The target was glutamyl-tRNA synthetase from Mycoplasmatota, possibly a single domain of it.

Target sequence: MSKTINFKSTIKQNGEEQIIEFSSPVTIEKEGKFEVFSFTEPNSDVHNRIELSEDEINIFASSTTVVLKKGNPIEFPLSIYLEDGTEQTFELVSEWIRDDFLKSNYYLFEYTLSRVVGSESVLIGSYTIELTIV

Starting minibinder sequence: SEERRERIRRAVYRLMFRLLRDEDPDDEEAMEAFLEEVRRVYREGYGDELSDEEVEARVERVRRIVKRVGELLKKYGWLAAAMFLGLFLNEND

Predicted starting complex, target first:
């Protein structure tokens, strides 16, 4: 039986709050400690995979992964490849801020990303993700 | 002032996000309409403090950012695109 994920991202960056919402068919599987949500964004062929657990969250499909570990900010490189084949790499820090997994078919987590500049971190944004299974 | 600069930056960010969410940076008509709005924000916000050349330089930087983020949106989706928009805007003006 097919299920639908209602995806909502509340993006707080640059002093503004913006919301991205969409619905998509979703495949839900259990892989070890993770509950895994696989879905495609509307208007693109981009496949998303979100792996949720009590203490670790992995975000993204394609060649890029953001890892969140509860209580442990994570420094990681993020590489992008543009249409001309150019690779650009950023040094980022992810931080798990809060979560709410108490309800059935509803998952909320909030994280921040910061850019590492020298010995300092500069906040890029705060992202609250809400996944609702219908 | 810092308050004015922040207000202008936020207004430009809102326009950039709207273009990426509701339009397509590869649509030349949408892009040019968007850039005219951005130009207006800079001119109304800074008035005579910026020359026409300085306004155009800022508008051109905005064009490059939204083009780049638009490419990333198509390749990596919204989960990634929001991060990249924030990354590119955190680079110094």
């Amino acid at each position: 039986m097919s299920k639908t994920i209602n995806f909502k991202s509340t993006i707080k960056q640059n002093g503004e709050e913006q919301i991205i919402e969409f619905s998509s068919p979703v495949t839900i599987e259990k892989e070890g400690k993770f509950e895994v949500f696989s879905f495609t964004e509307p208007n693109s062929d981009v496949h998303n995979r979100i792996e949720l657990s009590e203490d670790e969250i992995n975000i993204f499909a394609s060649s890029t992964t953001v890892v969140l570990k509860k209580g442990n900010p994570i420094e990681f490189p993020l590489s992008i490849y543009l249409e001309d084949g150019t690779e650009q790499t950023f040094e980022l820090v992810s931080e798990w801020i809060r979560d709410d997994f108490l309800k059935s078919n509803y998952y909320l987590f909030e994280y921040t990303l910061s850019r590492v500049v020298g010995s300092e971190s500069v906040l890029i944004g705060s992202y609250t993700i809400e996944l609702t299974i219908v | 002032s810092e308050e004015r600069r922040e207000r202008i930056r936020r207004a430009v960010y809102r326009l950039m996000f709207r273009l990426l969410r509701d339009e397509d940076p590869d649509d030349e008509e949408a892009m040019e309409a968007f850039l005219e709005e951005v130009r207006r924000v800079y001119r109304e916000g800074y008035g005579d403090e910026l020359s026409d050349e300085e306004v155009e330089a800022r508008v051109e930087r905005v064009r490059r950012i939204v083009k780049r983020v638009g490419e990333l949106l198509k390749k990596y989706g919204w989960l990634a695109a929001a991060m990249f928009l924030g990354l590119f805007l955190n680079e110094n003006d």

All structures and effects on binding described here were computed, not measured.

The first mutant combined F84M and L87H in the binder's helix 4, and the modelled interaction stayed about as strong. Methionine kept target I80 and traded L78 for F90. The more polar histidine held target F90 and R115 but gave up L92 and I124. New contacts elsewhere, including hydrogen bonds from binder R21 and K75, may have offset the losses. The starting design remained the running best.

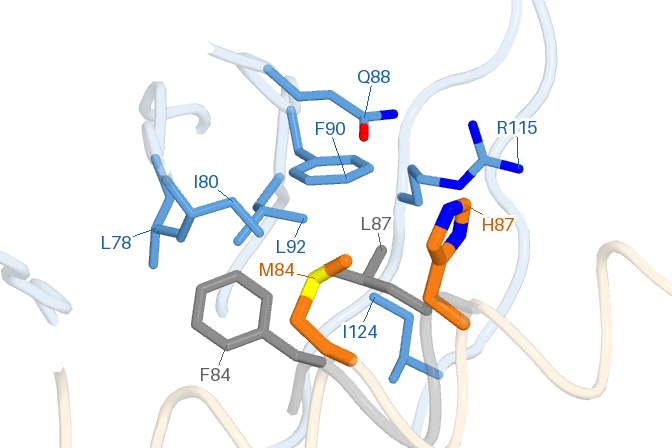
Binder changes F84M and L87H near target L78, I80, F90 and R115, with old side chains gray, new ones orange and target residues blue. The close-ups each come from a single predicted structure, whose polar contacts are dashed; the text follows the consensus of the predictions, so the two can differ.

With R14P in helix 1 and A82L in helix 4, the modelled interface deteriorated sharply. Proline lost the arginine's salt bridge to target E16, and it also tends to disrupt helices. Leucine retained the alanine's contact with target I11 and backbone hydrogen bond to Q13, though its bulk may have been awkward there. Neither change was tested alone.

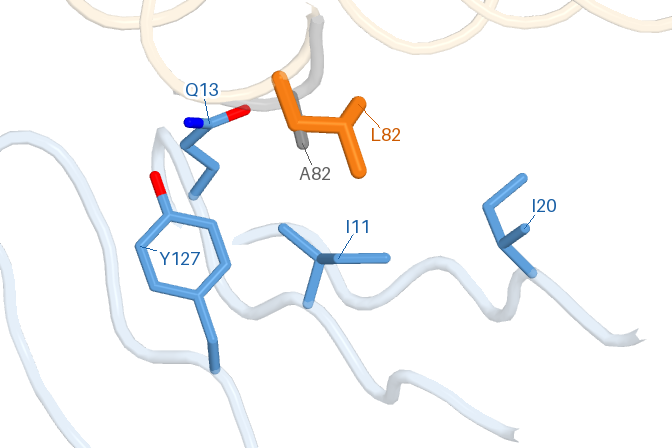
The binder's A82L change beside target I11, Q13, I20 and Y127.

Y13N, in helix 1, made the modelled interaction weaker. The tyrosine had hydrogen-bonded to target Q13 while lying against Q13, N14 and E16, and asparagine only grazed these residues. Polarity alone was apparently not enough for this polar patch, which seemed to need the reach and broad face of the ring.

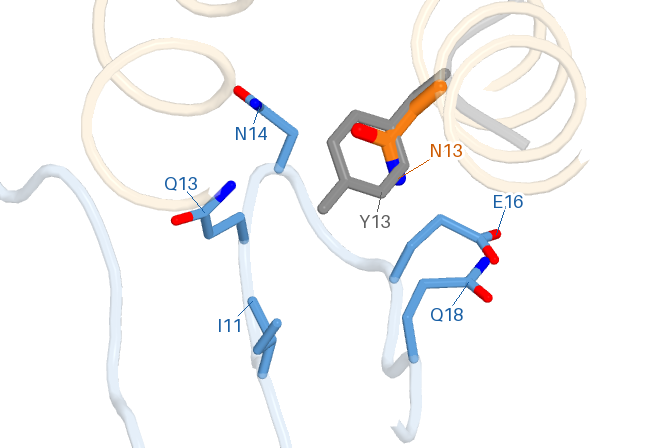
The binder's Y13N change beside target Q13, N14 and E16.

Pairing F17L in helix 1 with L72F in helix 3 left the modelled interaction much weaker. Binder F17 had rested on target I11, Q18 and I20, whereas leucine found no lasting partner. Position 72 touched target I80 with either side chain. The lost ring was the likelier cause, although the pairing left that unproven.

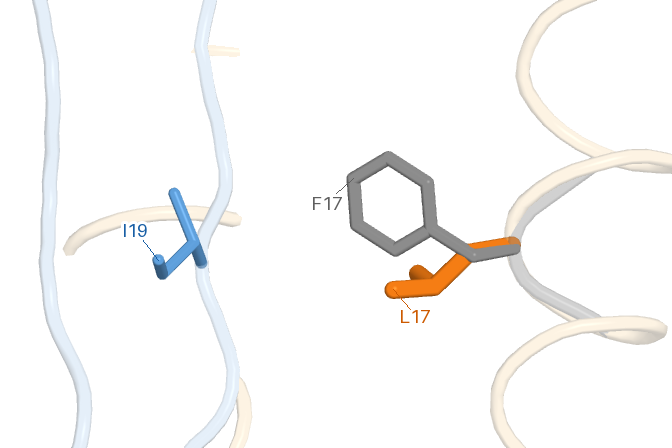
The binder's F17L change near target I19, with the earlier binder superimposed on the new pose.

Y13N returned alongside F84I, and the modelled interface deteriorated greatly. Asparagine again made only glancing contact around target Q13, while isoleucine still met L78 and I80. Because the decline exceeded that of Y13N alone, F84I probably added a cost, though its retained contacts did not show why.

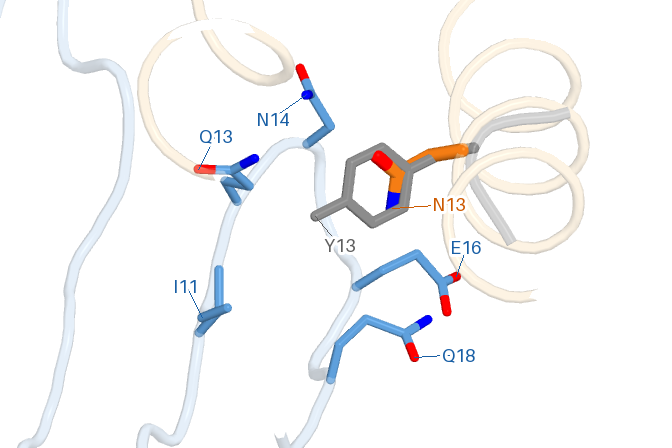
The binder's Y13N change, from the mutant also carrying F84I, near target Q13, N14, E16 and Q18.

L79F, in helix 4, left the modelled interaction essentially unchanged. Leucine had touched target F7 and I59, and phenylalanine extended to N48, I50, A61 and I129 as well. This largely hydrophobic region evidently had room for a ring, but touching more residues brought no predicted advantage.

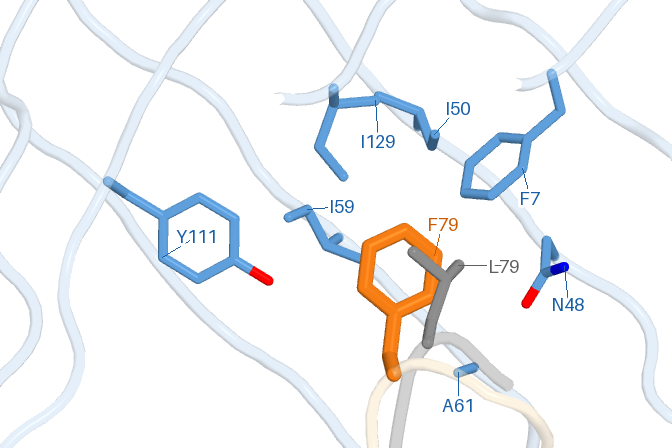
The binder's L79F change among target F7, N48, I50, I59, A61 and I129.

Next came M83I and G86A, both in helix 4, and the modelled interface improved. Isoleucine preserved the methionine's contacts with target L78 and L113 and added I124. Alanine settled against target Q13, which glycine had only brushed. Elsewhere, binder F84 reached target F90, and binder N90 hydrogen-bonded to target N14.

A branched hydrophobic side chain may have fitted the leucine and isoleucine cluster more snugly, and alanine generally steadies a helix better than glycine. The two contributions could not be separated, and both changes were carried forward in the new running best.

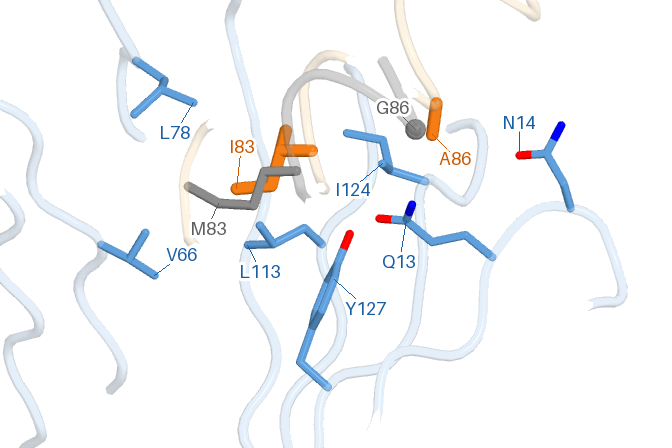
The binder's M83I and G86A changes near target Q13, L78, L113 and I124.

On this background, L79F again made little difference to the modelled interaction. Leucine now lay against target I59, A61 and V66, and the ring kept I59 and A61 but lost V66. Either hydrophobic side chain seemed adequate, and leucine stayed.

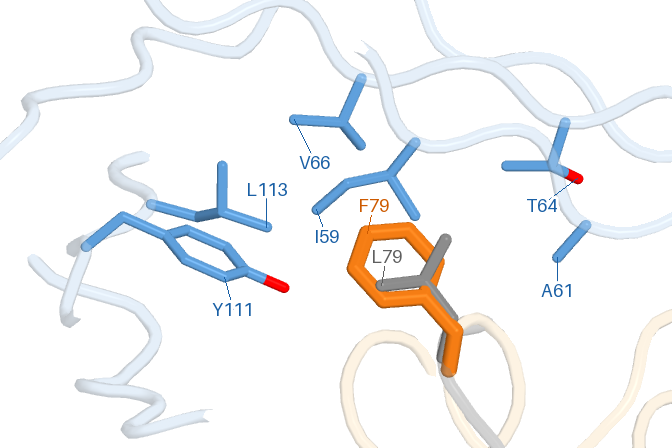
The binder's L79F change near target I59, A61 and V66.

The modelled interaction became far weaker with F17R and the helix 4 change W78F. Arginine formed a salt bridge with target E16 and a hydrogen bond to the backbone of target E17, but it left I11 and I20. Phenylalanine at 78 kept the backbone hydrogen bond to target E41 and also lost I20, as did binder R21. The new polar contacts apparently could not replace hydrophobic cover over those isoleucines.

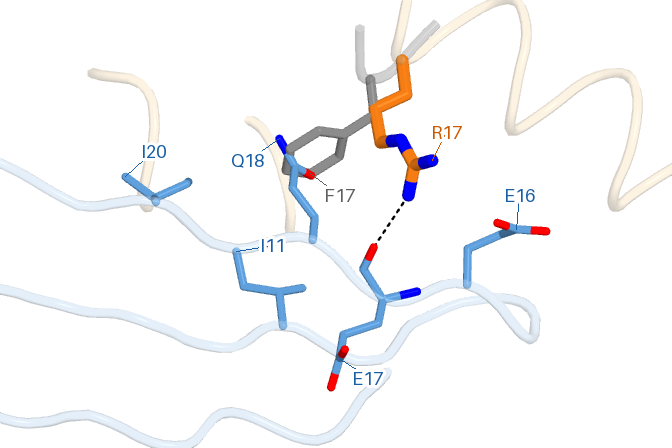
The binder's F17R change near target I11, E16, E17, Q18 and I20.

Y13L together with W78F also produced a large deterioration of the modelled interface. Leucine still touched target N14 and E16 but, lacking a hydroxyl, lost the hydrogen bond to Q13. This time F78 kept both of the tryptophan's partners, target I20 and E41. The contacts pointed toward position 13, but W78F was never tested alone and may have contributed.

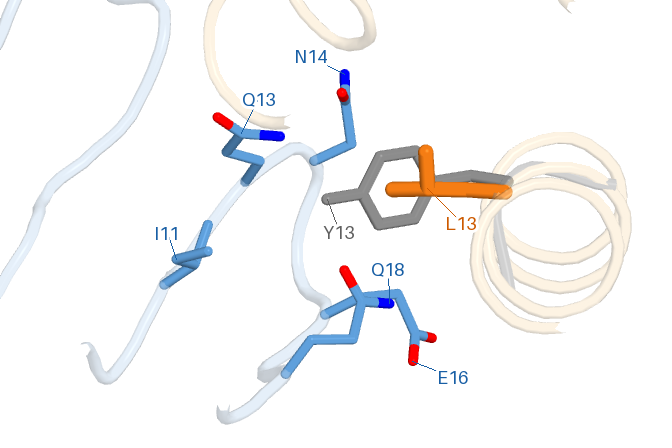
The binder's Y13L change beside target Q13, N14 and E16.

A mutant carrying R21Y in helix 1 and L73V in helix 3 had a weaker modelled interaction. Tyrosine stayed on target I20 but exchanged the arginine's hydrogen bond to Q18 for one to the backbone of E21. Position 73 only skimmed target V46 before and after. The flexible arginine may have suited this strand better, although valine, a poor helix former, could also have been responsible.

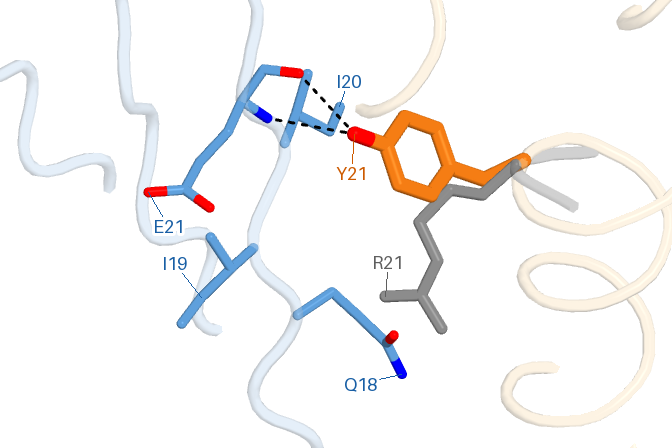
The binder's R21Y change along target Q18, I19, I20 and E21.

When Y13D was combined with F84V, the modelled interface deteriorated severely. Aspartate hydrogen-bonded to target N14 but lost Q13 and E16, and its negative charge was probably unwelcome near that glutamate. Valine retained only target I80, losing L78 and F90. Both changes replaced a ring with a short side chain, and either could have driven the decline.

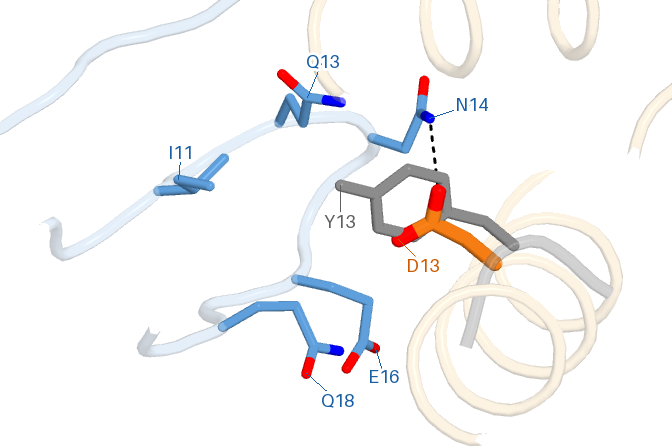
The binder's Y13D change near target Q13, N14 and E16.

L89A, in helix 4, had no appreciable effect on the modelled interaction. Leucine and alanine each made only faint contact with target N14, so shortening this side chain probably removed little from the interface.

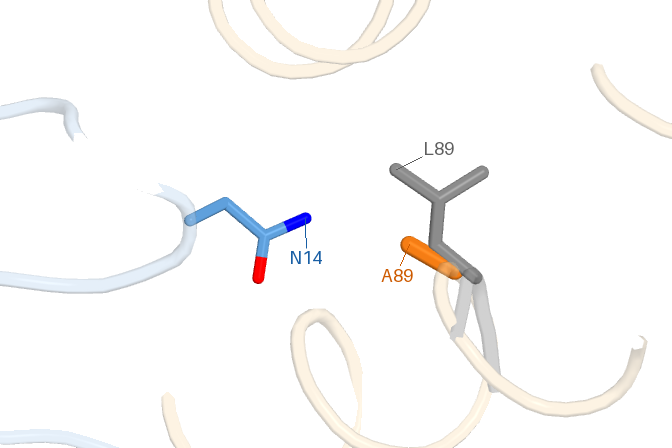
The binder's L89A change near target N14.

With L87I, also in helix 4, the modelled interaction got stronger. Isoleucine touched the same target residues as leucine had: F90, R115 and I124. The new contacts arose elsewhere, as binder E91 formed a salt bridge with target R115, binder Y76 met target T64, and binder R21 hydrogen-bonded to the backbone of target I19. Moving the side chain's branch closer to the backbone may have seated the helix slightly differently. This mutant became the running best.

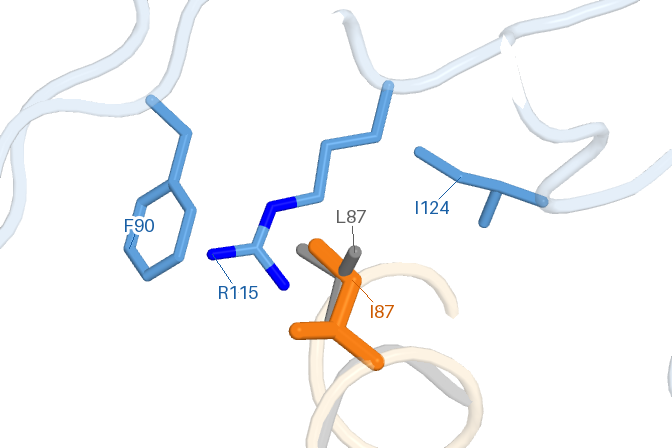
The binder's L87I change beside target F90, R115 and I124.

F17N made the modelled interaction much weaker. Asparagine hydrogen-bonded to target Q18 but lost I11 and I20, and the nearby binder R21 lost its hydrogen bonds to target Q18 and I19. As a lone change, it showed the importance of F17 directly. Taken with the leucine and arginine mutants, it suggested that a broad hydrophobic ring was needed to span the two isoleucines.

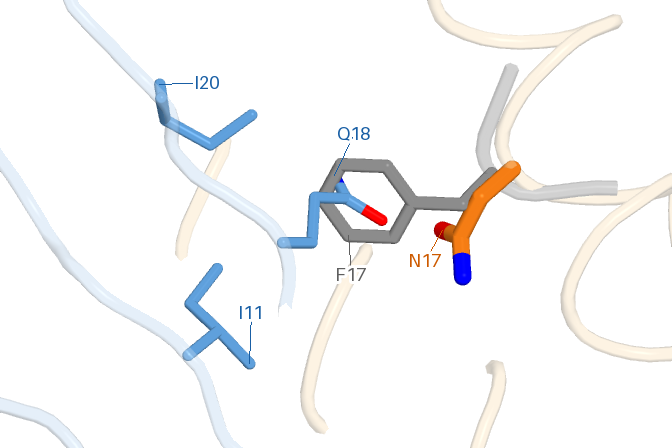
The binder's F17N change beside target I11, Q18 and I20.

After E91A, in the loop following helix 4, the modelled interaction held roughly steady. The salt bridge to target R115 disappeared, and alanine made no lasting contact in its place. Exposed charge pairs often contribute little because water competes for both partners. This bridge was therefore unlikely to explain the gain from L87I.

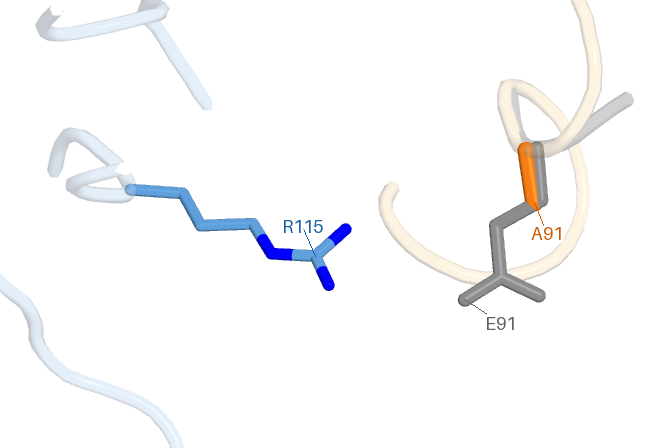
The binder's E91A change near target R115.

Combining L79F and F84M left the modelled interface neither better nor worse. The ring at 79 kept target A61 and exchanged V66 for F7, I59 and I129. Methionine at 84 held target I80 and F90 while releasing L78. Its length and flexibility may have let it stand in for phenylalanine better than the short, branched isoleucine and valine.

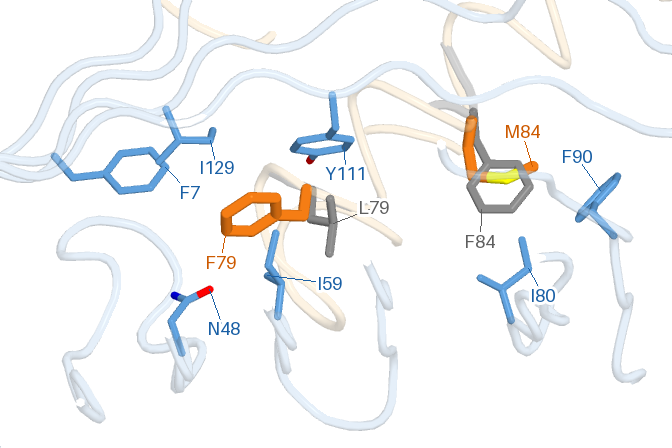
The binder's L79F and F84M changes near target F7, I59, I80, F90 and I129.

F84M with L89F likewise gave a modelled interaction of about the same strength. Methionine again bridged target I80 and F90, and phenylalanine at 89 only grazed target N14, as leucine had. With both smaller and larger residues tolerated, position 89 appeared to lie outside the working interface.

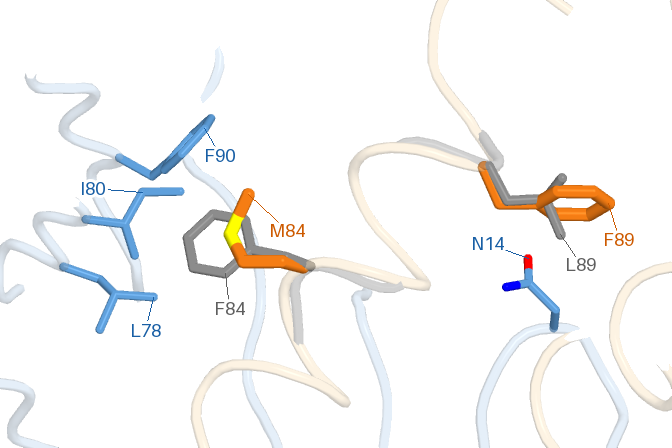
The binder's F84M and L89F changes near target N14, L78, I80 and F90.

The best design overall carried M83I, G86A and L87I. Its modelled interaction was far stronger than that of the starting design, and its interface was predicted with confidence.

Final sequence: SEERRERIRRAVYRLMFRLLRDEDPDDEEAMEAFLEEVRRVYREGYGDELSDEEVEARVERVRRIVKRVGELLKKYGWLAAAIFLAIFLNEND

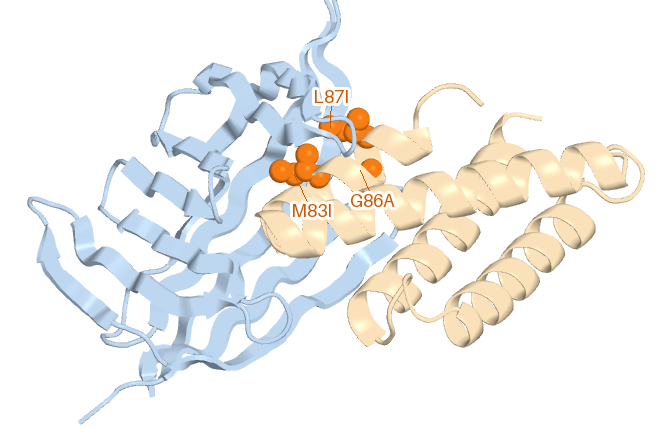
The final complex, with the target pale blue, the binder pale orange and the side chains that differ from the start as orange spheres.

Against this target, the predictions favored a binder that kept two aromatic anchors on helix 1. Y13 supplied reach and a hydrogen bond to target Q13, while F17 covered target I11 and I20. Every mutant that replaced either ring fared worse, even when it formed new polar contacts. Keeping binder R14 opposite target E16, R21 beside target Q18, and W78 and A82 against target I20 and I11 was also the safer course, though these positions were changed only in pairs.

On helix 4, the predictions favored closely fitting hydrophobic side chains: isoleucine at 83 against target L78, L113 and I124, together with alanine at 86 against target Q13, and isoleucine at 87 against target F90, R115 and I124. Position 84 was best served by phenylalanine or methionine over target I80 and F90, and position 79 accepted leucine or phenylalanine. Neither bulk at 89 nor the salt bridge from 91 offered a predicted benefit. The main things to avoid were non-aromatic residues at 13 and 17 and, less certainly, short branched residues at 84 and proline within helix 1.